# Reading a minibinder interface on a fungal PAS domain

An asparagine stands on the β-sheet of our target, a polar side chain among largely hydrophobic neighbors. The target is an ERT1/acuK family PAS domain-containing protein from Agaricomycetidae, and the binder is a 68-residue helical miniprotein. Every structure here is computed, and every verdict on binding comes from a predicted interface score, not an experiment.

Target sequence: MPGCRGGWTESEPKCDDSLRVPSYTLNSVSQESKQQILQPLSVLRPKFRAVAQSLRDLDLVFIEEAFERMLLDYDRVFSAMGVPACLWRRTGEIYKGNREFCELVGLDGSMMRDGRVCIYELMAEESAVNYWEKYGHVAFDSMQKAVLTSCVLRYKPVINSSAANMQSKGNTSPSVKEEPVELDGPTEEGFINCCFSFTIRRDKWGIPSMIVGNFIAC

Starting binder: NDLGDVIADVVVSALRQFVFFHKQSRKQGLKLNKKQFRRMLNFVKKHKDYLDEEELEDLEYLEEVFNQ

Modelled complex:
Amino acid sequence: MPGCRGGWTESEPKCDDSLRVPSYTLNSVSQESKQQILQPLSVLRPKFRAVAQSLRDLDLVFIEEAFERMLLDYDRVFSAMGVPACLWRRTGEIYKGNREFCELVGLDGSMMRDGRVCIYELMAEESAVNYWEKYGHVAFDSMQKAVLTSCVLRYKPVINSSAANMQSKGNTSPSVKEEPVELDGPTEEGFINCCFSFTIRRDKWGIPSMIVGNFIAC
Amino acid sequence: NDLGDVIADVVVSALRQFVFFHKQSRKQGLKLNKKQFRRMLNFVKKHKDYLDEEELEDLEYLEEVFNQ
């Protein structure tokens, strides 16, 4: 069960543990940014924990089946909409990105599935902070469906996340540097200013199950 | 479940984002890719049955802007 098993242990809240997986990936950000990201997530922790404690194994199966069906629906819409679009779980793991989005960030479409990349790995450091702060304000507000903000995306970033662990063991691991990115390195990553909108879909227990983002380069 | 709910969410979100972006671009002189904007506008128009009255007014606004 993707997302549900990431960082999940019996001694920790299931939903909060999922959010702590990003802390491994956040080691590439400053300590100040890490604290700024963890602060809004800590506000969500008691609410996720309360819901998680009421879930049965059958509820978890239902949640995963509903997620997979919704992925198919979004796949159809993403191909038609003509705007860079990306979809991820509440923990940031990307499960779908349309062609326009893959072109925008300069990554192959195979990177936009199965949680191989997390959305915050594609954001400039301050934009990741802004995202988590905005997310934290609306995650449990069912009256709010969309957030309009800005985002600076990274072009052809170097990806090293636990959610991409299946990729790291191939002969084409990230260390091979296959990317045709002559811009790779501290100052070579491209940055793309975007108008950024995200929508939160919630399961029947009110937990964010799917986040959908639209990006317009500006 | 259903595909209609997904379409409604995407259409409304895209419409609101383009209205917001257009207002910002007027203030800042930002450029919009006309091909991308046209494709998105056509997508929204194809599904305008999902829009309420206020959203239909926003759609008309964007159509006027694009045709300038």

That asparagine is N214. Binder helix 1 runs from the target helix bearing D73, Y74 and V77 across the sheet, while helix 2 lies near target M81 and V83. All mutations are in the binder, and every residue numbered above 68 is the target's. Each mutant is compared with the parent, the best design so far.

## The charged rim and the middle of helix 1

What does R39K do, when the binder's arginine rests on target G82 and pairs with E100 near the like-charged R99? Predicted affinity holds steady, and the parent stays. Lysine keeps the G82 contact but leaves both charged neighbors, so the lost attraction and lost repulsion may cancel.

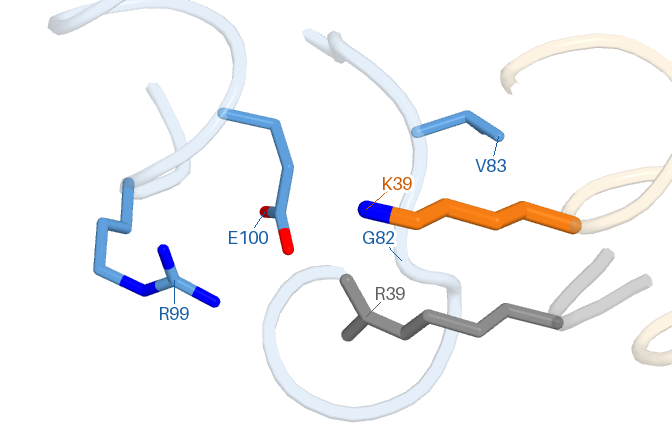
R39K beside target G82, R99 and E100, with the old side chain gray, the new one orange and target residues blue. Throughout, dashed lines are the polar contacts of just the one model drawn; the description keeps to bonds found in a majority of the models.

How does V10Q fare, replacing a valine that lies against target Y74, V77 and M81? It is predicted to stabilize the complex and becomes the parent. Glutamine keeps all three contacts and adds a hydrogen bond to N214. Its methylenes probably stand in for valine while its amide reaches the sheet.

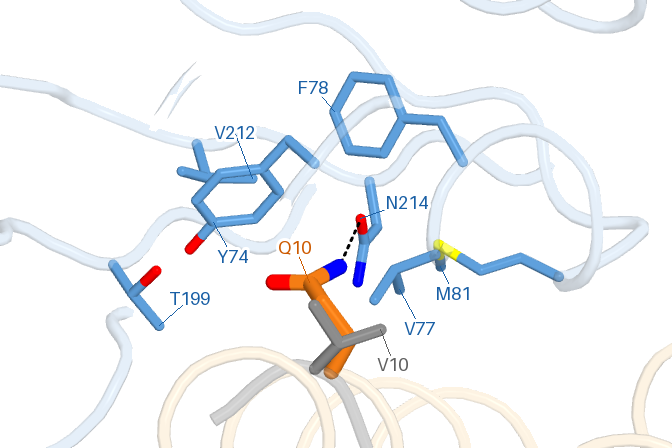
V10Q among target Y74, V77, M81 and N214.

What follows from V6E, F18Y and R39E together? Binder V6 touches target Y74 and V77, F18 covers V83 and I216, and R39 pairs with E100. The predicted loss is large. E6 bonds to Y74 and R201 but gives up V77, Y18 loses V83, and E39 faces the like charge of E100. Lost packing and repulsion could both contribute.

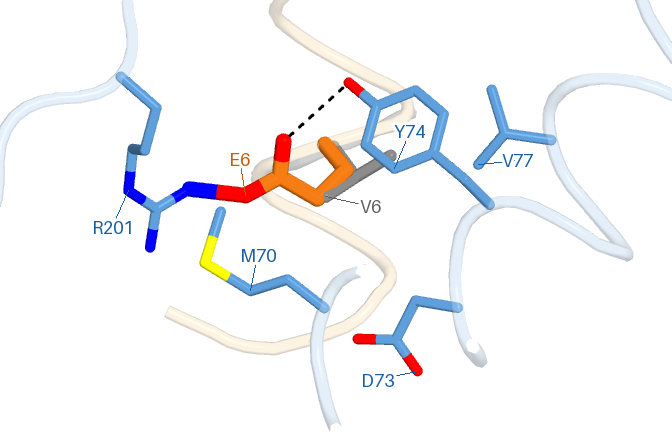
V6E near target Y74, V77 and R201.

And S13P, at a serine that hydrogen-bonds to target S197 and N214? Predicted affinity falls sharply. Proline touches A146 and makes neither bond. Lacking a backbone NH, it probably also distorts helix 1.

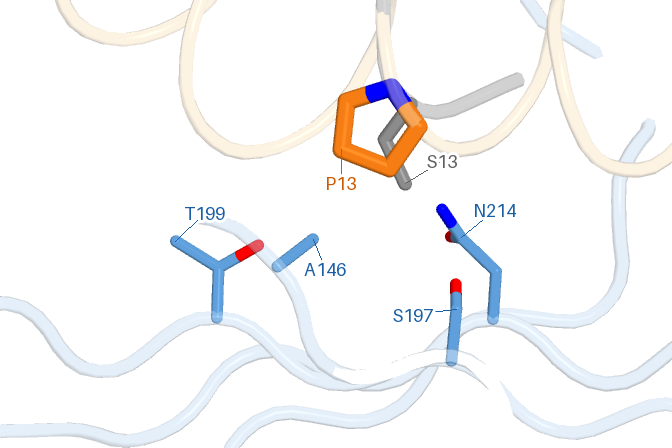
S13P beside target A146, S197 and N214.

Does D9E matter, lengthening an aspartate paired with target R201? The score is essentially unchanged, and the mutation is not kept. Glutamate retains the salt bridge, bonds to Y74 and touches T199, while binder F43 loses target A80. The extra reach seems to bring no net benefit.

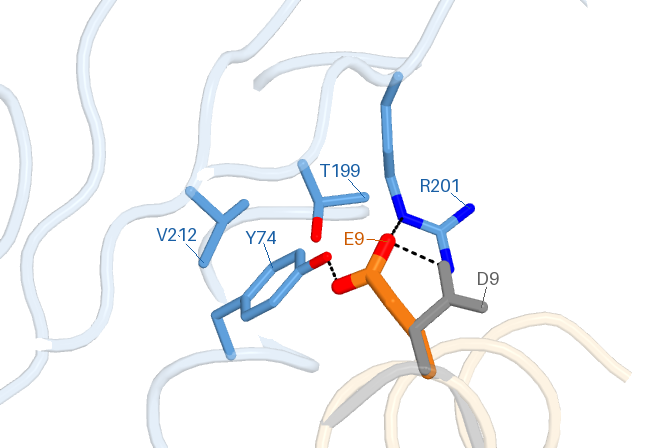
D9E among target Y74, T199 and R201.

## The flanking aromatics and their neighbors

What of F21N, R39T and F43L? Binder F21 lies on target I216 and C218, R39 meets G82 and E100, and F43 spans V77, A80 and M81. This mutant is far inferior by the score. N21 and T39 only graze the target, and L43 keeps just M81. New contacts from the binder's loop to I216 and A217 apparently cannot offset thinner packing on both flanks.

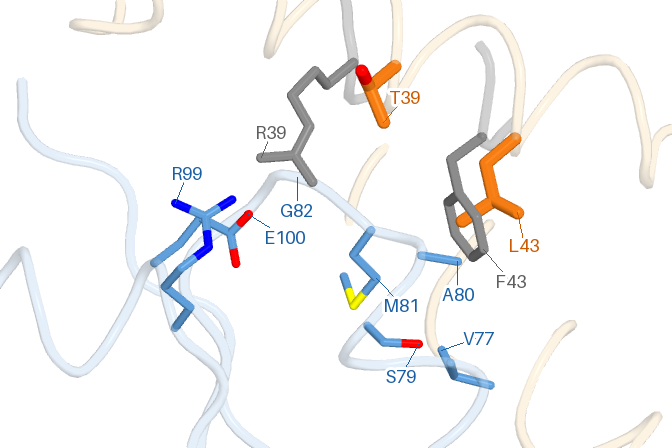
R39T and F43L near target V77, A80, M81, G82 and E100.

Where do Q10S, L30E and F43A lead? Binder Q10 links the target helix to N214, L30 brushes C218, and F43 covers V77, A80 and M81. They are predicted to destabilize the complex severely. S10 scarcely reaches its old partners, E30 has no lasting contact, and A43 retains only M81. Shrinking two side chains around V77 plausibly leaves a gap.

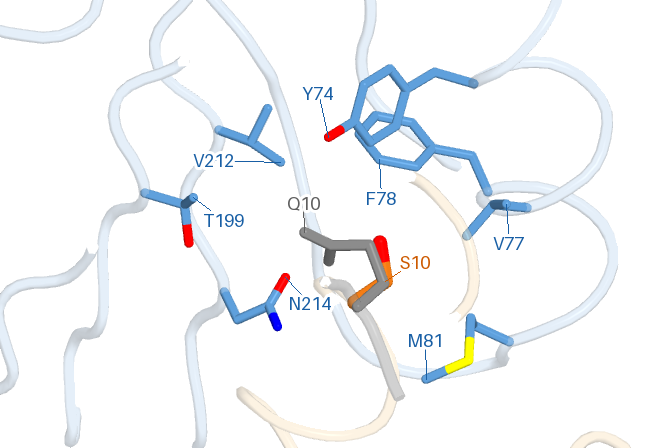
Q10S among target Y74, V77, M81 and N214.

How about D5N, F18D and F43W, where D5 skims target R201, F18 meets V83 and I216, and F43 sits over V77, A80 and M81? A large predicted loss results. The mutant cannot be placed reliably, so there are no contacts to read. Aspartate on a hydrophobic patch is one suspect, and tryptophan's bulk another.

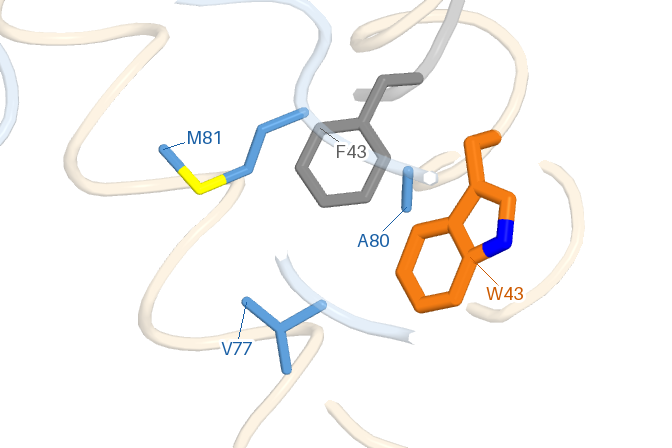
F43W beside target V77, A80 and M81.

## The N-terminus and the sheet

What happens with N1Y, L3H and Q17E? Binder N1 has no regular partner, L3 touches target D73 and R76, and Q17 lies on the sheet, bonding to the backbone of C195 and N214. Predicted affinity falls. Y1 gains R69, M70 and D73, H3 bonds to D73 but loses R76, and E17 trades its backbone bonds for one to S197. Partly burying that charge may outweigh the additions.

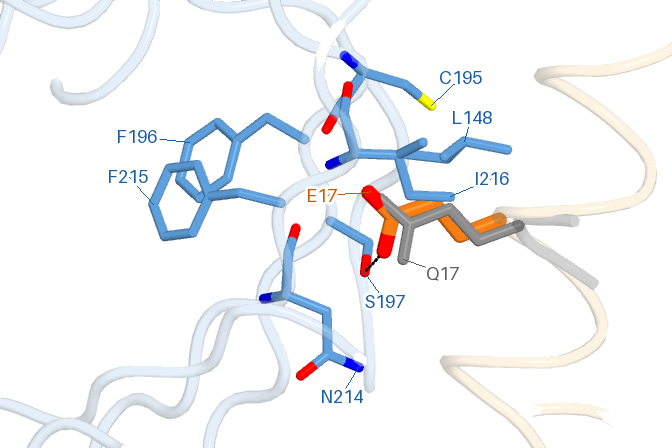
Q17E over target L148, C195, S197, N214 and I216.

What do F20Y, Q36R and F43L bring? Binder F20 rests on target L148 and C195, Q36 skirts G82 through P84 and I216, and F43 occupies its patch by M81. The predicted loss is steep, with no trustworthy pose. F43L recurs from an earlier mutant, but its share cannot be separated.

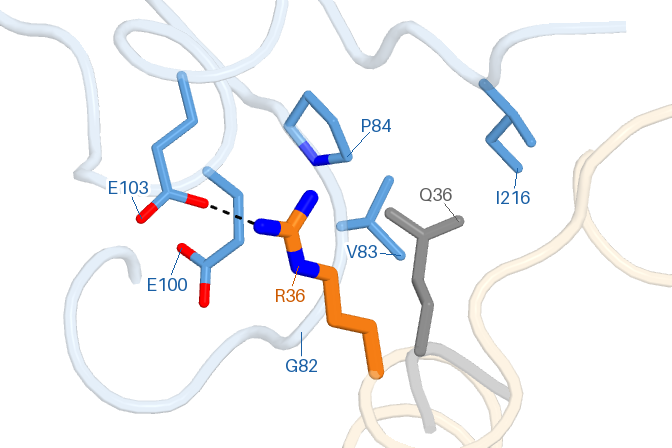
Q36R near target G82, V83, P84 and I216.

And D9E, Q17L and M40Y, with D9 paired to target R201, Q17 bonded to the sheet's backbone and M40 on V83? This is a predicted gain, and all three pass into the parent. E9 again reaches Y74 and T199, and Y40 stays on V83. L17 gives up the hydrogen bonds but extends its packing to F196 and F215. Since D9E alone was neutral, better nonpolar fit at 17 is a plausible cause, though Y40 or the combination may matter.

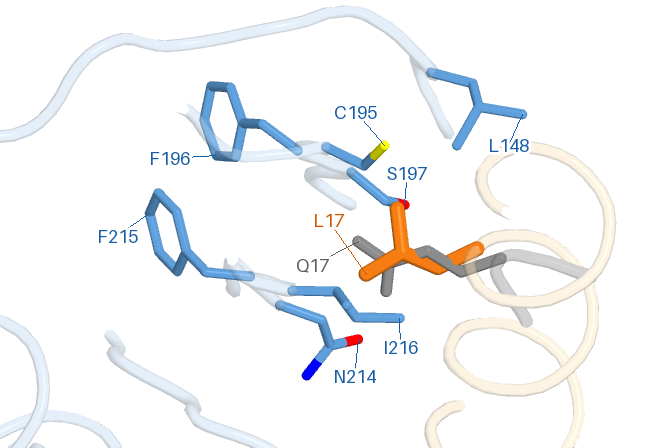
Q17L over target C195, F196, S197, N214, F215 and I216.

## Along helix 1 and beyond

What comes of Q10Y, F21D and R39M? Binder Q10 bonds to target N214, F21 covers C195, I216 and C218, and R39 pairs with E100. The complex is predicted to be greatly destabilized, and its arrangement is uncertain. Tyrosine may crowd position 10, and aspartate seems ill suited to F21's nonpolar surroundings.

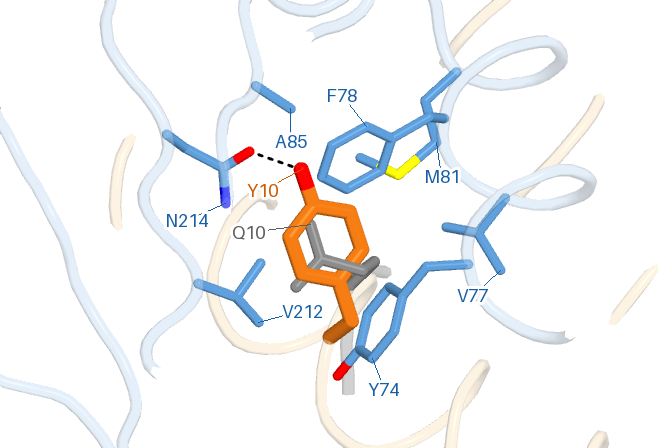
Q10Y among target Y74, V77, M81 and N214.

How do D2G, Q24V and E55Q compare? Binder D2 touches target M70 near the like-charged D73, Q24 grazes C195, and E55 has no stable contact. The mutant is superior by the score and becomes the parent. G2 only brushes D73, V24 and Q55 make no lasting contacts, and Q10 gains F78. Relief of repulsion may help, though no mutation is isolated. Binder S13 also loses both hydrogen bonds, suggesting that proline's earlier cost came more from the backbone.

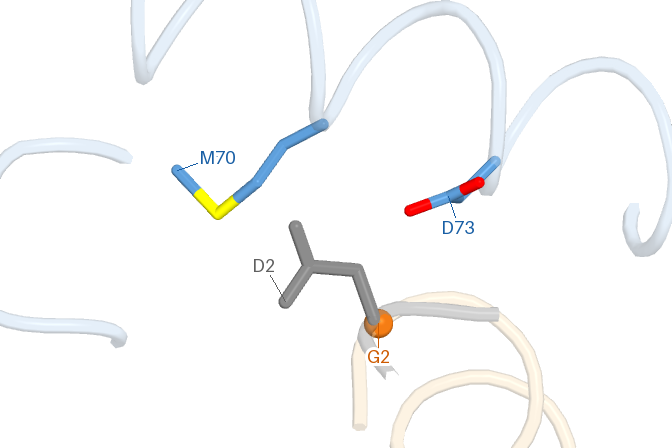
D2G beside target M70 and D73.

What does F20S do, removing a ring from target L148 and C195? Predicted affinity barely moves, and the parent stands. Serine still touches L148, so the ring seems to contribute little.

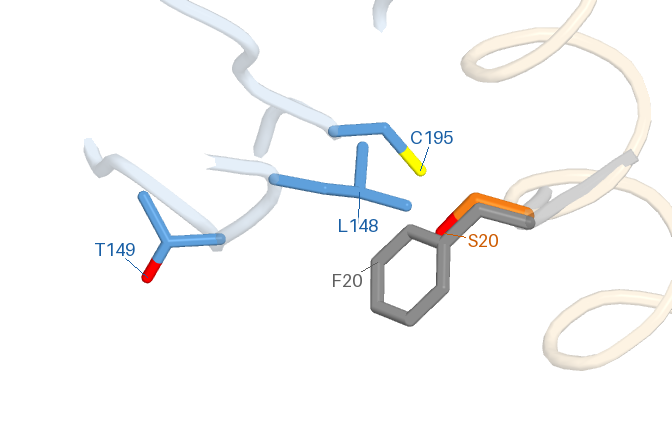
F20S near target L148 and C195.

And I7T, at an isoleucine that hardly meets target V77? Predicted affinity drops steeply, and no dependable pose emerges. The contacts do not explain this. Perhaps I7 supports the binder's own fold.

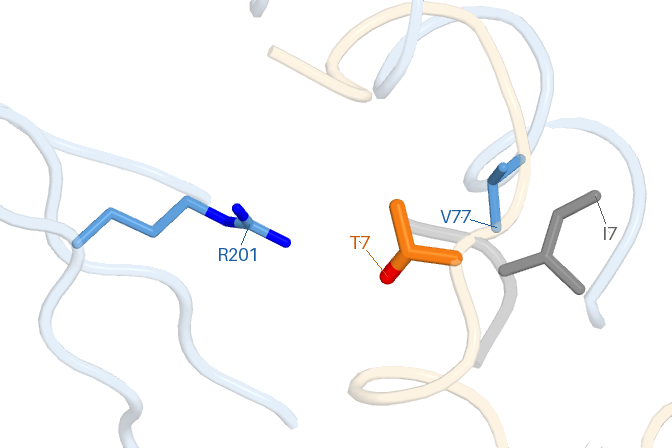
I7T, laid onto the parent's pose, near target V77 and R201.

## What the target asks for

The best design carries D2G, D9E, V10Q, Q17L, Q24V, M40Y and E55Q. It is far superior to the start by the score, and its interface is predicted with confidence.

Final binder: NGLGDVIAEQVVSALRLFVFFHKVSRKQGLKLNKKQFRRYLNFVKKHKDYLDEEQLEDLEYLEEVFNQ

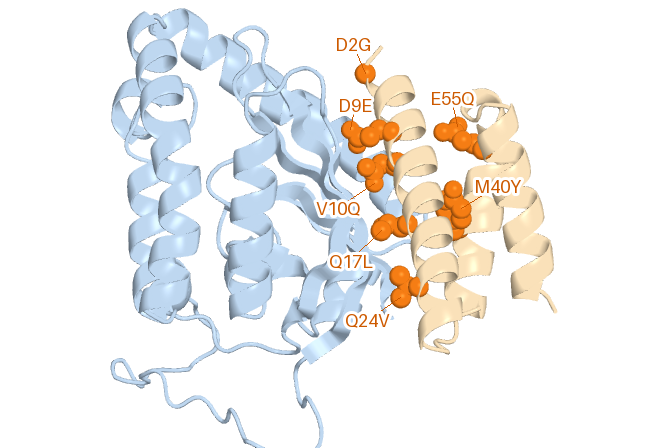
The final complex, with the target pale blue, the binder pale orange and side chains that differ from the start as orange spheres.

The predictions favor nonpolar coverage with a few well-placed polar groups. Binder position 10 has the clearest support for a gain: glutamine packs against target Y74, V77, F78 and M81 while bonding to N214. Leucine at 17 suits the sheet, and aspartate or glutamate at 9 pairs with R201. Binder L3 and V6 cover the target helix, and Y40 meets V83.

The predictions also favor keeping F18 on target V83 and I216, F21 by C218, and F43 over V77, A80 and M81, although these were only changed in combination. Position 20 tolerates serine, and 39 tolerates lysine. They disfavor proline at 13 and threonine at 7 and, less certainly, acids on the hydrophobic patches or beside target D73 and E100.